Mutating a nanobody against a winged helix-turn-helix regulator

The target is a winged helix-turn-helix transcriptional regulator from an unclassified Mesorhizobium, possibly a single domain of it: MLTLTLRRLERDGLVKRTAYPTIPLKVEYELTEMGHSLIQPLEALSSWGQQNRSAIEASRRDYDRDVAAGS

The starting nanobody, numbered sequentially along its chain, is: QVQLQESGGGLVQAGSSLRLACAATGSIFAVLRMGWYRQAPGKQRGMVAIIRYDGSTNYADSVKGRFTISRDNAKNTVYLQMNSLKPEDTATYYCHAVALTITGEELVQDDYWGQGTQVTVSS

In silico complex, binder last:
């Protein structure tokens, strides 16, 4: 539904990346203190998306039809 | 990538108690919200109880004072304690979660549903 780039989040100080020298390489991510504050906005966005699901799906169908016709 | 495993349903008499559990497993980075929804035959699925990442809760009016939602963050498990059960509580109860998972170099937010567990309350 929603996708965020981990490298951008790391650069912005919202996640911490830890790499362990194992075979295979183990990489772990955890939220920073500031990163925890991102959870509430994300939850709100998810709720908004569910409330508008029918309208969003209708818009996607119209867009996909128009792109296929004009390609 | 996330599976919800429900347990604790069954057939009980009115006035009895049941405790539902739902364990979230998979590549989970964080759980934003978990909760329980229910659906009786011929009706729409409705919220019963939710618990948010900050611990705040919300309940349907019909279950306030009788049901309690709680969470064990270490196990990514949510519980619904259902007391003073009534025949009108009869429904399929679905676990629901909104979670972040890691796929490659991305955090992905999506919602997940369990397969449901039947609760039947006889008079």
């Amino acid at each position: 539904m929603l996708t965020l780039t981990l490298r951008r989040l790391e650069r912005d100080g919202l996640v911490k990346r830890t790499a362990y020298p194992t075979i295979p390489l183990k990489v772990e991510y955890e939220l920073t203190e500031m990163g925890h504050s991102l959870i509430q906005p994300l939850e709100a966005l998810s709720s908004w998306g569910q409330q508008n699901r029918s309208a969003i799906e209708a818009s996607r169908r119209d867009y996909d039809r128009d792109v296929a016709a004009g390609s | 990538q996330v599976q919800l495993q429900e347990s604790g349903g069954g057939l009980v008499q009115a006035g009895s108690s049941l405790r539902l559990a739902c364990a979230a497993t998979g590549s989970i980075f964080a759980v934003l919200r978990m909760g329980w929804y229910r659906q009786a035959p011929g009706k729409q699925r409705g919220m019963v109880a939710i618990i948010r990442y900050d611990g705040s809760t919300n309940y349907a009016d019909s279950v306030k004072g009788r049901f309690t939602i709680s969470r064990d963050n270490a196990k990514n498990t949510v519980y619904l304690q259902m007391n003073s059960l009534k025949p009108e509580d009869t429904a399929t109860y679905y676990c629901h979660a909104v979670a972040l998972t890691i796929t490659g170099e991305e955090l992905v937010q999506d919602d997940y549903w369990g397969q449901g567990t039947q609760v039947t309350v006889s008079s």

All structures and outcomes here are computed rather than measured, and come from scoring the interface in predicted complexes.

The first mutant, Glu106→Asp in the nanobody's CDR3, scores level with the starting design, which remains the baseline. Both side chains rest against target Thr3. Aspartate keeps the negative charge and is one methylene shorter, so the extra reach appears unnecessary.

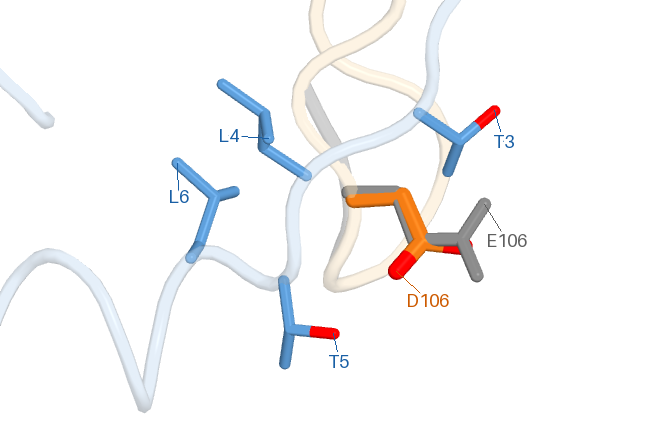
Glu106→Asp beside target Thr3, Leu4, Thr5 and Leu6, with the old side chain gray, the new one orange and target residues blue. Dashes in these pictures mark polar contacts in a single prediction; the text counts only contacts that most of the models share.

Phe29→Tyr in CDR1, Tyr53→Trp in CDR2 and Ile102→Leu in CDR3 are together strongly disfavored by the calculation. In the baseline, Phe29 lies against target Tyr29, Glu30 and Leu31, Tyr53 against target Ile39, and Ile102 against target Leu6 and Tyr29. The mutant cannot be placed reliably on the target. An added hydroxyl, a larger ring or shifted branching could each spoil a close fit, and we cannot tell which matters.

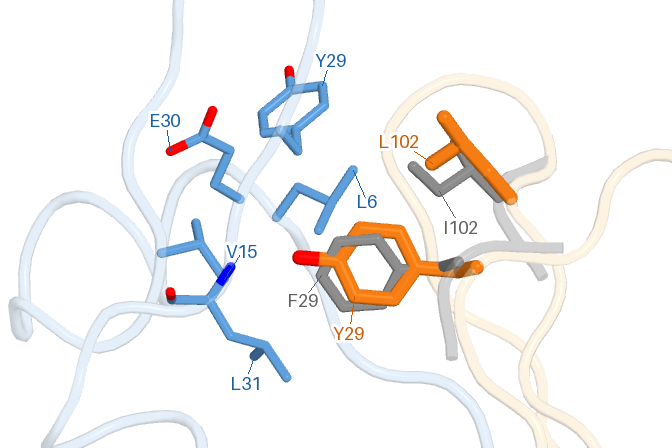
Phe29→Tyr and Ile102→Leu with target Leu6, Val15, Tyr29, Glu30 and Leu31.

Thr101→Ile in CDR3 leaves predicted affinity essentially unchanged and is not kept. Neither residue touches the target consistently. Elsewhere, binder Asp111 gains a salt bridge to target Arg53, while binder Ile102 loses target Leu6 and binder Glu105 loses its salt bridge to target Arg7. These changes may offset one another.

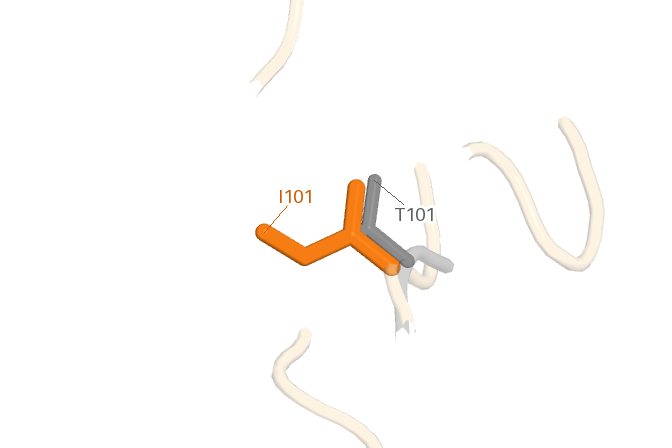
Thr101→Ile, with no target residue close enough to draw.

With Ala30→Val in CDR1, the mutant scores about the same, and the baseline stands. Alanine has no persistent contact, whereas valine reaches Ile39 on a target helix. The two nonpolar side chains suit each other, but an added contact need not bring a gain.

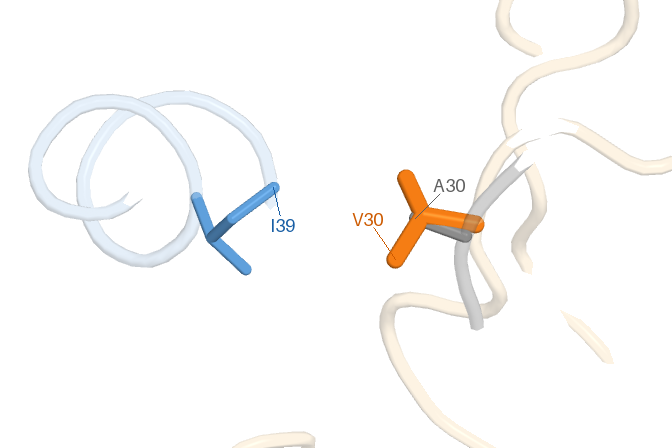
Ala30→Val beside target Ile39.

Asp54→Gly in CDR2, with Glu106→Asp and Gln109→Glu in CDR3, increases predicted affinity, and this mutant becomes the baseline. Position 54 stays clear of the target, and position 106 still meets target Thr3. Glu109 preserves the backbone pairing with target Leu2. It gives up glutamine's packing and hydrogen bond with target Leu42, but gains hydrogen bonds to the Leu2 backbone and to target Ser46. Binder Arg33 also gains contact with target Ser47, while binder Leu32 draws away from target Ile39 and Leu42, and binder Leu100 from Leu42. A carboxylate is a good hydrogen-bond acceptor, which makes Glu109 a plausible contributor, though its effect is not isolated.

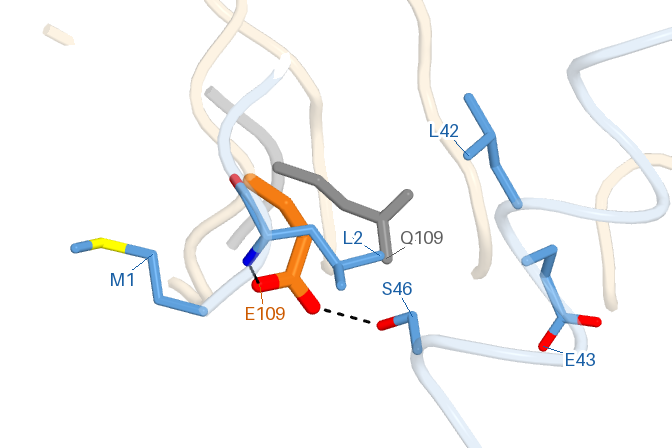
Gln109→Glu with target Met1, Leu2, Leu42, Glu43 and Ser46.

Leu32→Arg in CDR1 scores far below the baseline. Leucine rests against target Glu43, so an opposite charge might look attractive, yet the calculation finds no dependable binding arrangement. Target Ile39 and Leu42 are also nearby, and a long, charged side chain may fit poorly on this partly nonpolar helix face.

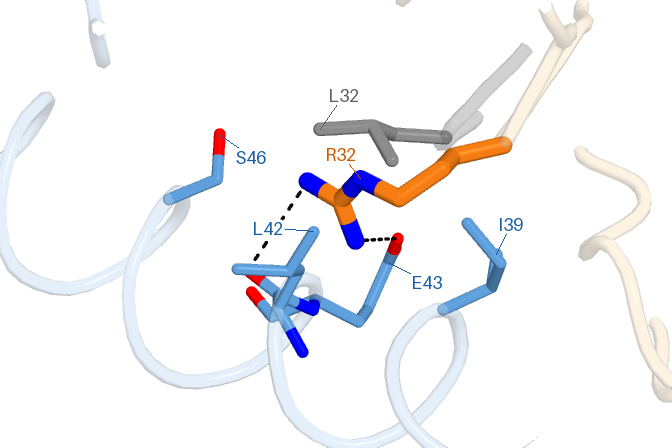
Leu32→Arg with target Ile39, Leu42, Glu43 and Ser46.

The mutant combining Gly54→Leu in CDR2 with Leu100→Ile and Asp110→Ser in CDR3 is expected to be a much weaker binder. Its position on the target is uncertain. In the baseline, Gly54 has no regular contact, Leu100 only grazes target Ile39 and Leu42, and Asp110 only brushes target Met1. Such light contacts do not explain the loss; altered loop shape is one possibility.

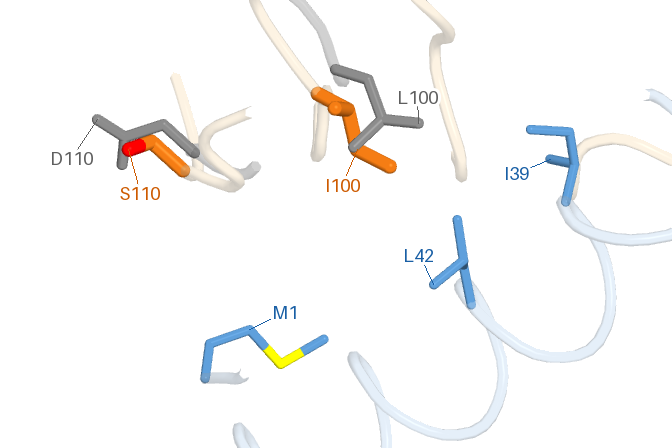
Leu100→Ile and Asp110→Ser with target Met1, Ile39 and Leu42.

For Phe29→Tyr with Leu107→Thr in CDR3, predicted affinity decreases sharply, and no trustworthy complex emerges. Baseline Leu107 pairs its backbone with target Leu4 and sets its side chain against target Leu6 and Leu9. Threonine is shorter and more polar, so it probably covers those leucines poorly. Tyrosine also adds a hydroxyl to the ring lying near target Leu31, and either mutation could be responsible.

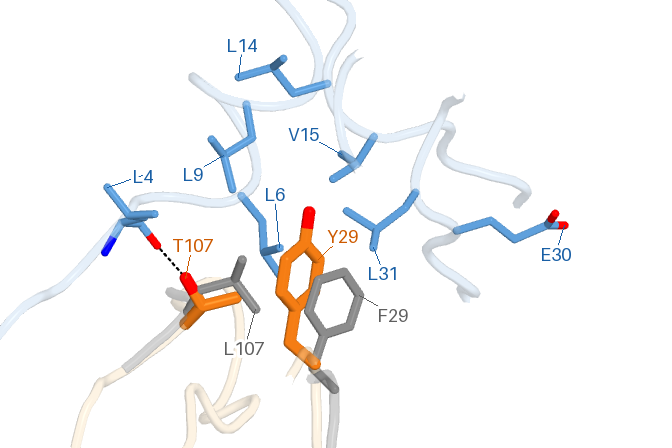
Leu107→Thr and Phe29→Tyr with target Leu4, Leu6, Leu9, Glu30 and Leu31 among the residues drawn.

Thr101→Ile, now made on the baseline carrying Gly54, Asp106 and Glu109, is favored by the calculation and carried forward. Again, neither residue holds a contact with the target, so contacts do not explain the gain. Isoleucine may help shape CDR3 in this setting. Since the same mutation was neutral earlier, its value seems to depend on the surrounding sequence.

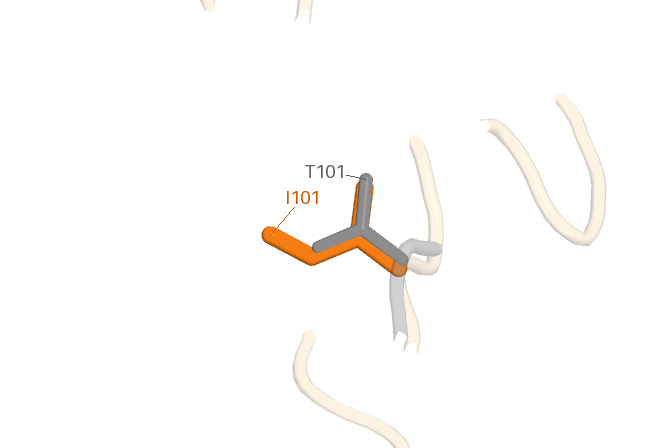
Thr101→Ile, with no target residue near enough to appear.

Phe29→Tyr, Ile102→Ser and Leu107→Arg together score far below the baseline, with no reliable placement on the target. Serine removes most of the side chain that met target Leu6 and Tyr29, and arginine brings a charge to where leucine met target Leu6 and Leu9. Both plausibly disrupt a hydrophobic cluster. Phe29→Tyr has now appeared in several large losses, but always with other mutations, so its own cost is unknown.

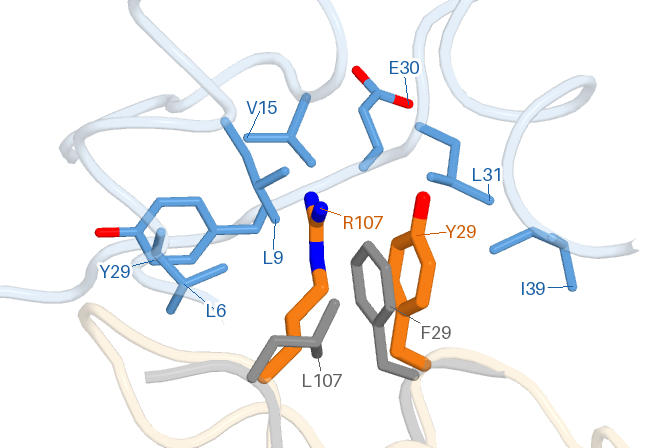
Leu107→Arg and Phe29→Tyr, laid onto the earlier design's pose, with target Leu6, Leu9, Tyr29, Glu30 and Leu31 among the residues drawn.

With Arg52→Pro in CDR2, the modelled interface deteriorates. Arginine both lies against target Glu43 and forms a salt bridge with it. Proline still touches the glutamate but cannot pair with its charge, and may also constrain the binder's backbone.

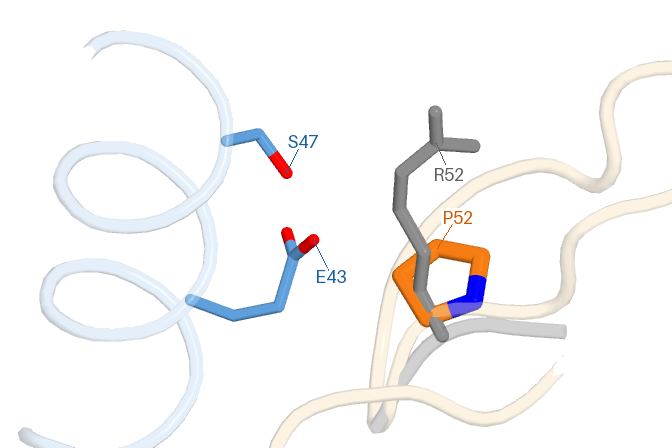
Arg52→Pro with target Glu43 and Ser47.

Arg52→Phe is also disfavored. The ring keeps contact with target Glu43, but the salt bridge disappears, and binder Arg33 loses its packing against target Ser47. Two very different uncharged replacements both score below arginine, which suggests that the positive charge is what matters here.

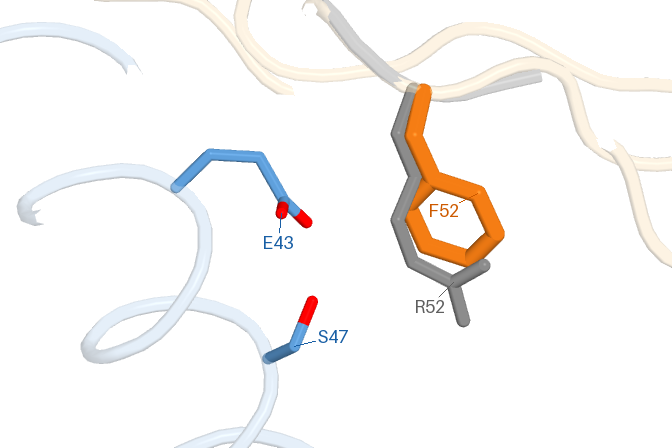
Arg52→Phe with target Glu43 and Ser47.

Ala30→Val with Thr103→Arg in CDR3 scores above the baseline and replaces it. Valine turns a glancing touch on target Ile39 into proper nonpolar packing, while neither residue at 103 engages the target steadily. Valine supplies the visible change, but it was neutral alone in the starting design. The gain could come from its new setting, from an indirect effect of arginine, or from both.

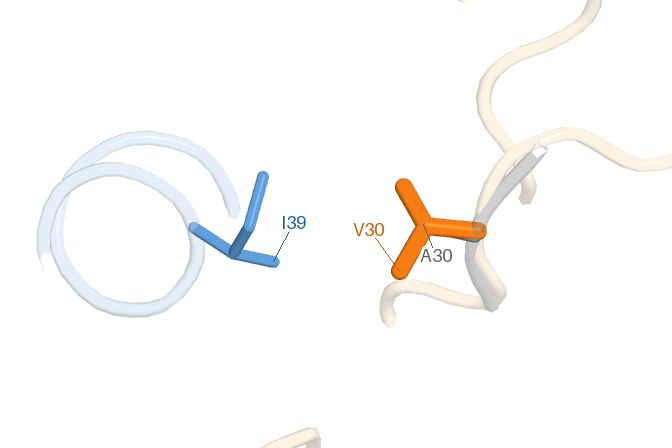
Ala30→Val next to target Ile39.

Leu32→Phe, Tyr53→Gly and Leu107→Ile together decrease predicted affinity. Phe32 extends its contacts beyond target Glu43 to Leu2, Ile39, Leu42 and Ser46. Glycine, however, removes the ring that covered target Ile39 and Gln40. Ile107 keeps the backbone bond to target Leu4 and the contacts with Leu6 and Leu9, but no longer packs against Leu4. Binder Ile102 also loses target Leu6, and binder Glu109 loses target Met1. These losses may outweigh the broader contact at 32, although phenylalanine could itself be unfavorable.

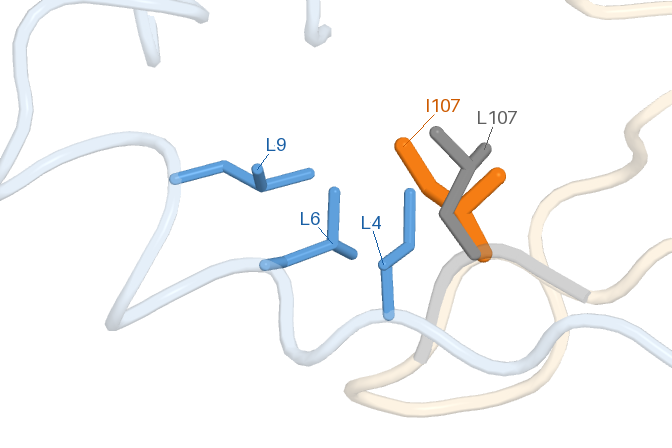
Leu107→Ile with target Leu4, Leu6 and Leu9.

Leu32→Ile is expected to give a much weaker binder. Isoleucine keeps target Glu43 and adds Ile39. Binder Arg33 gains packing and a hydrogen bond with target Glu43, and binder Asp111 a salt bridge to target Arg53. Against this, binder Val30 loses target Ile39, Arg33 loses its hydrogen bond to target Gln50, and binder Tyr53 loses target Gln40. Branching closer to the backbone may displace the neighbors, though the contacts hardly explain so large a drop. Together with the arginine result, this suggests a site sensitive to side-chain shape.

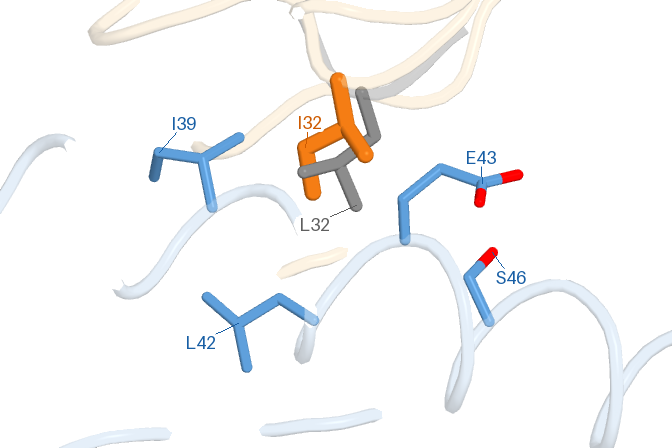
Leu32→Ile with target Ile39, Leu42, Glu43 and Ser46.

Asp106→Glu with Glu109→Gln restores two starting residues and is disfavored by the calculation. Position 106 still meets target Thr3. Gln109 retains the backbone pairing with target Leu2 and the hydrogen bond to target Ser46, but loses the additional bond to the Leu2 backbone and the contact with target Met1. Binder Ile102 also loses target Leu6. Because the exchange at 106 was neutral alone in the starting design, position 109 is the likelier cause.

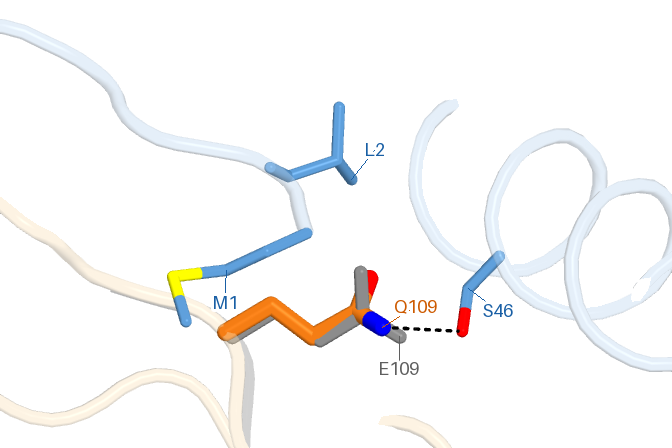
Glu109→Gln with target Met1, Leu2 and Ser46.

Under Arg33→Asn in CDR1 and Asp106→Glu, the modelled interface deteriorates severely. Arg33 forms a salt bridge with target Glu43 and hydrogen bonds to target Ser46, Ser47 and Gln50. The short, neutral asparagine only skims Glu43, while position 106 keeps target Thr3. Binder Arg52 also loses its salt bridge to Glu43, binder Tyr53 loses target Gln40, and binder Ile102 loses target Leu6. New links from the Tyr53 backbone to Glu43 and from binder Asp111 to target Arg53 do not compensate. Removing the arginine probably accounts for most of the loss.

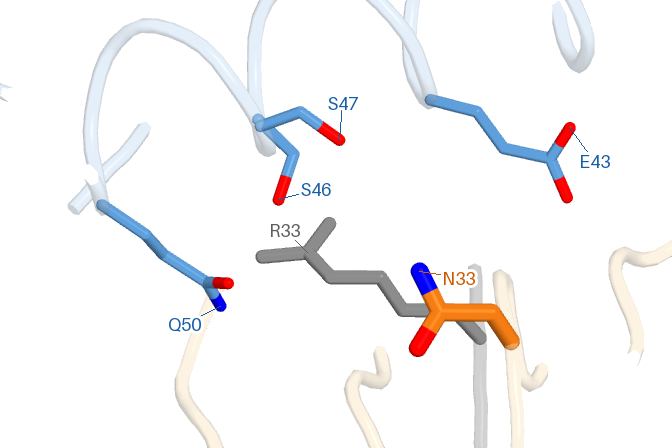
Arg33→Asn with target Glu43, Ser46, Ser47 and Gln50.

The best design overall carries Ala30→Val, Asp54→Gly, Thr101→Ile, Thr103→Arg, Glu106→Asp and Gln109→Glu. It scores far above the starting nanobody, and its predicted interface is moderately confident.

Its sequence is: QVQLQESGGGLVQAGSSLRLACAATGSIFVVLRMGWYRQAPGKQRGMVAIIRYGGSTNYADSVKGRFTISRDNAKNTVYLQMNSLKPEDTATYYCHAVALIIRGEDLVEDDYWGQGTQVTVSS

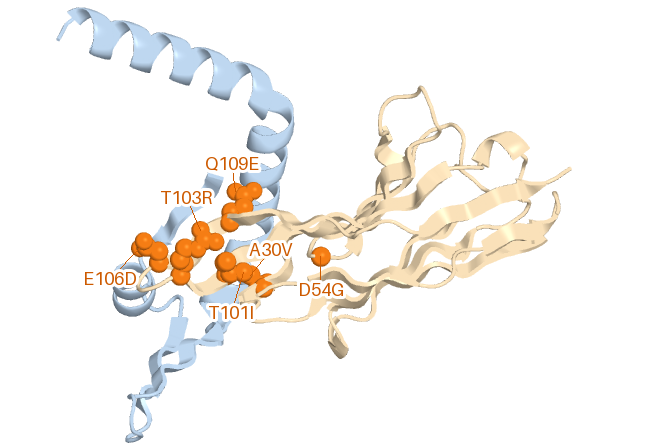
The whole final complex, with the target pale blue, the binder pale orange and side chains that differ from the start as orange spheres.

Against this target, the predictions favor a CDR3 that pairs with the N-terminal strand, joining the backbones of binder residues 105, 107 and 109 to target Leu6, Leu4 and Leu2. They favor hydrophobic Ile102 and Leu107 around target Leu6, and glutamate at 109 accepting hydrogen bonds from target Leu2 and Ser46. Binder Phe29 covers target Tyr29, Glu30 and Leu31, though it was never changed alone.

On the target helix, the predictions favor long, positive side chains at binder positions 33 and 52 facing Glu43, with Arg33 also reaching Ser46, Ser47 and Gln50. Leucine is preferred at binder position 32, and Val30 and Tyr53 cover target Ile39. Isoleucine at 101 is favored in the later background despite making no steady contact. The changes the predictions argue against are removing either arginine, placing arginine or isoleucine at 32 and, on the less certain evidence of combined mutations, putting polar side chains at 29, 102 or 107.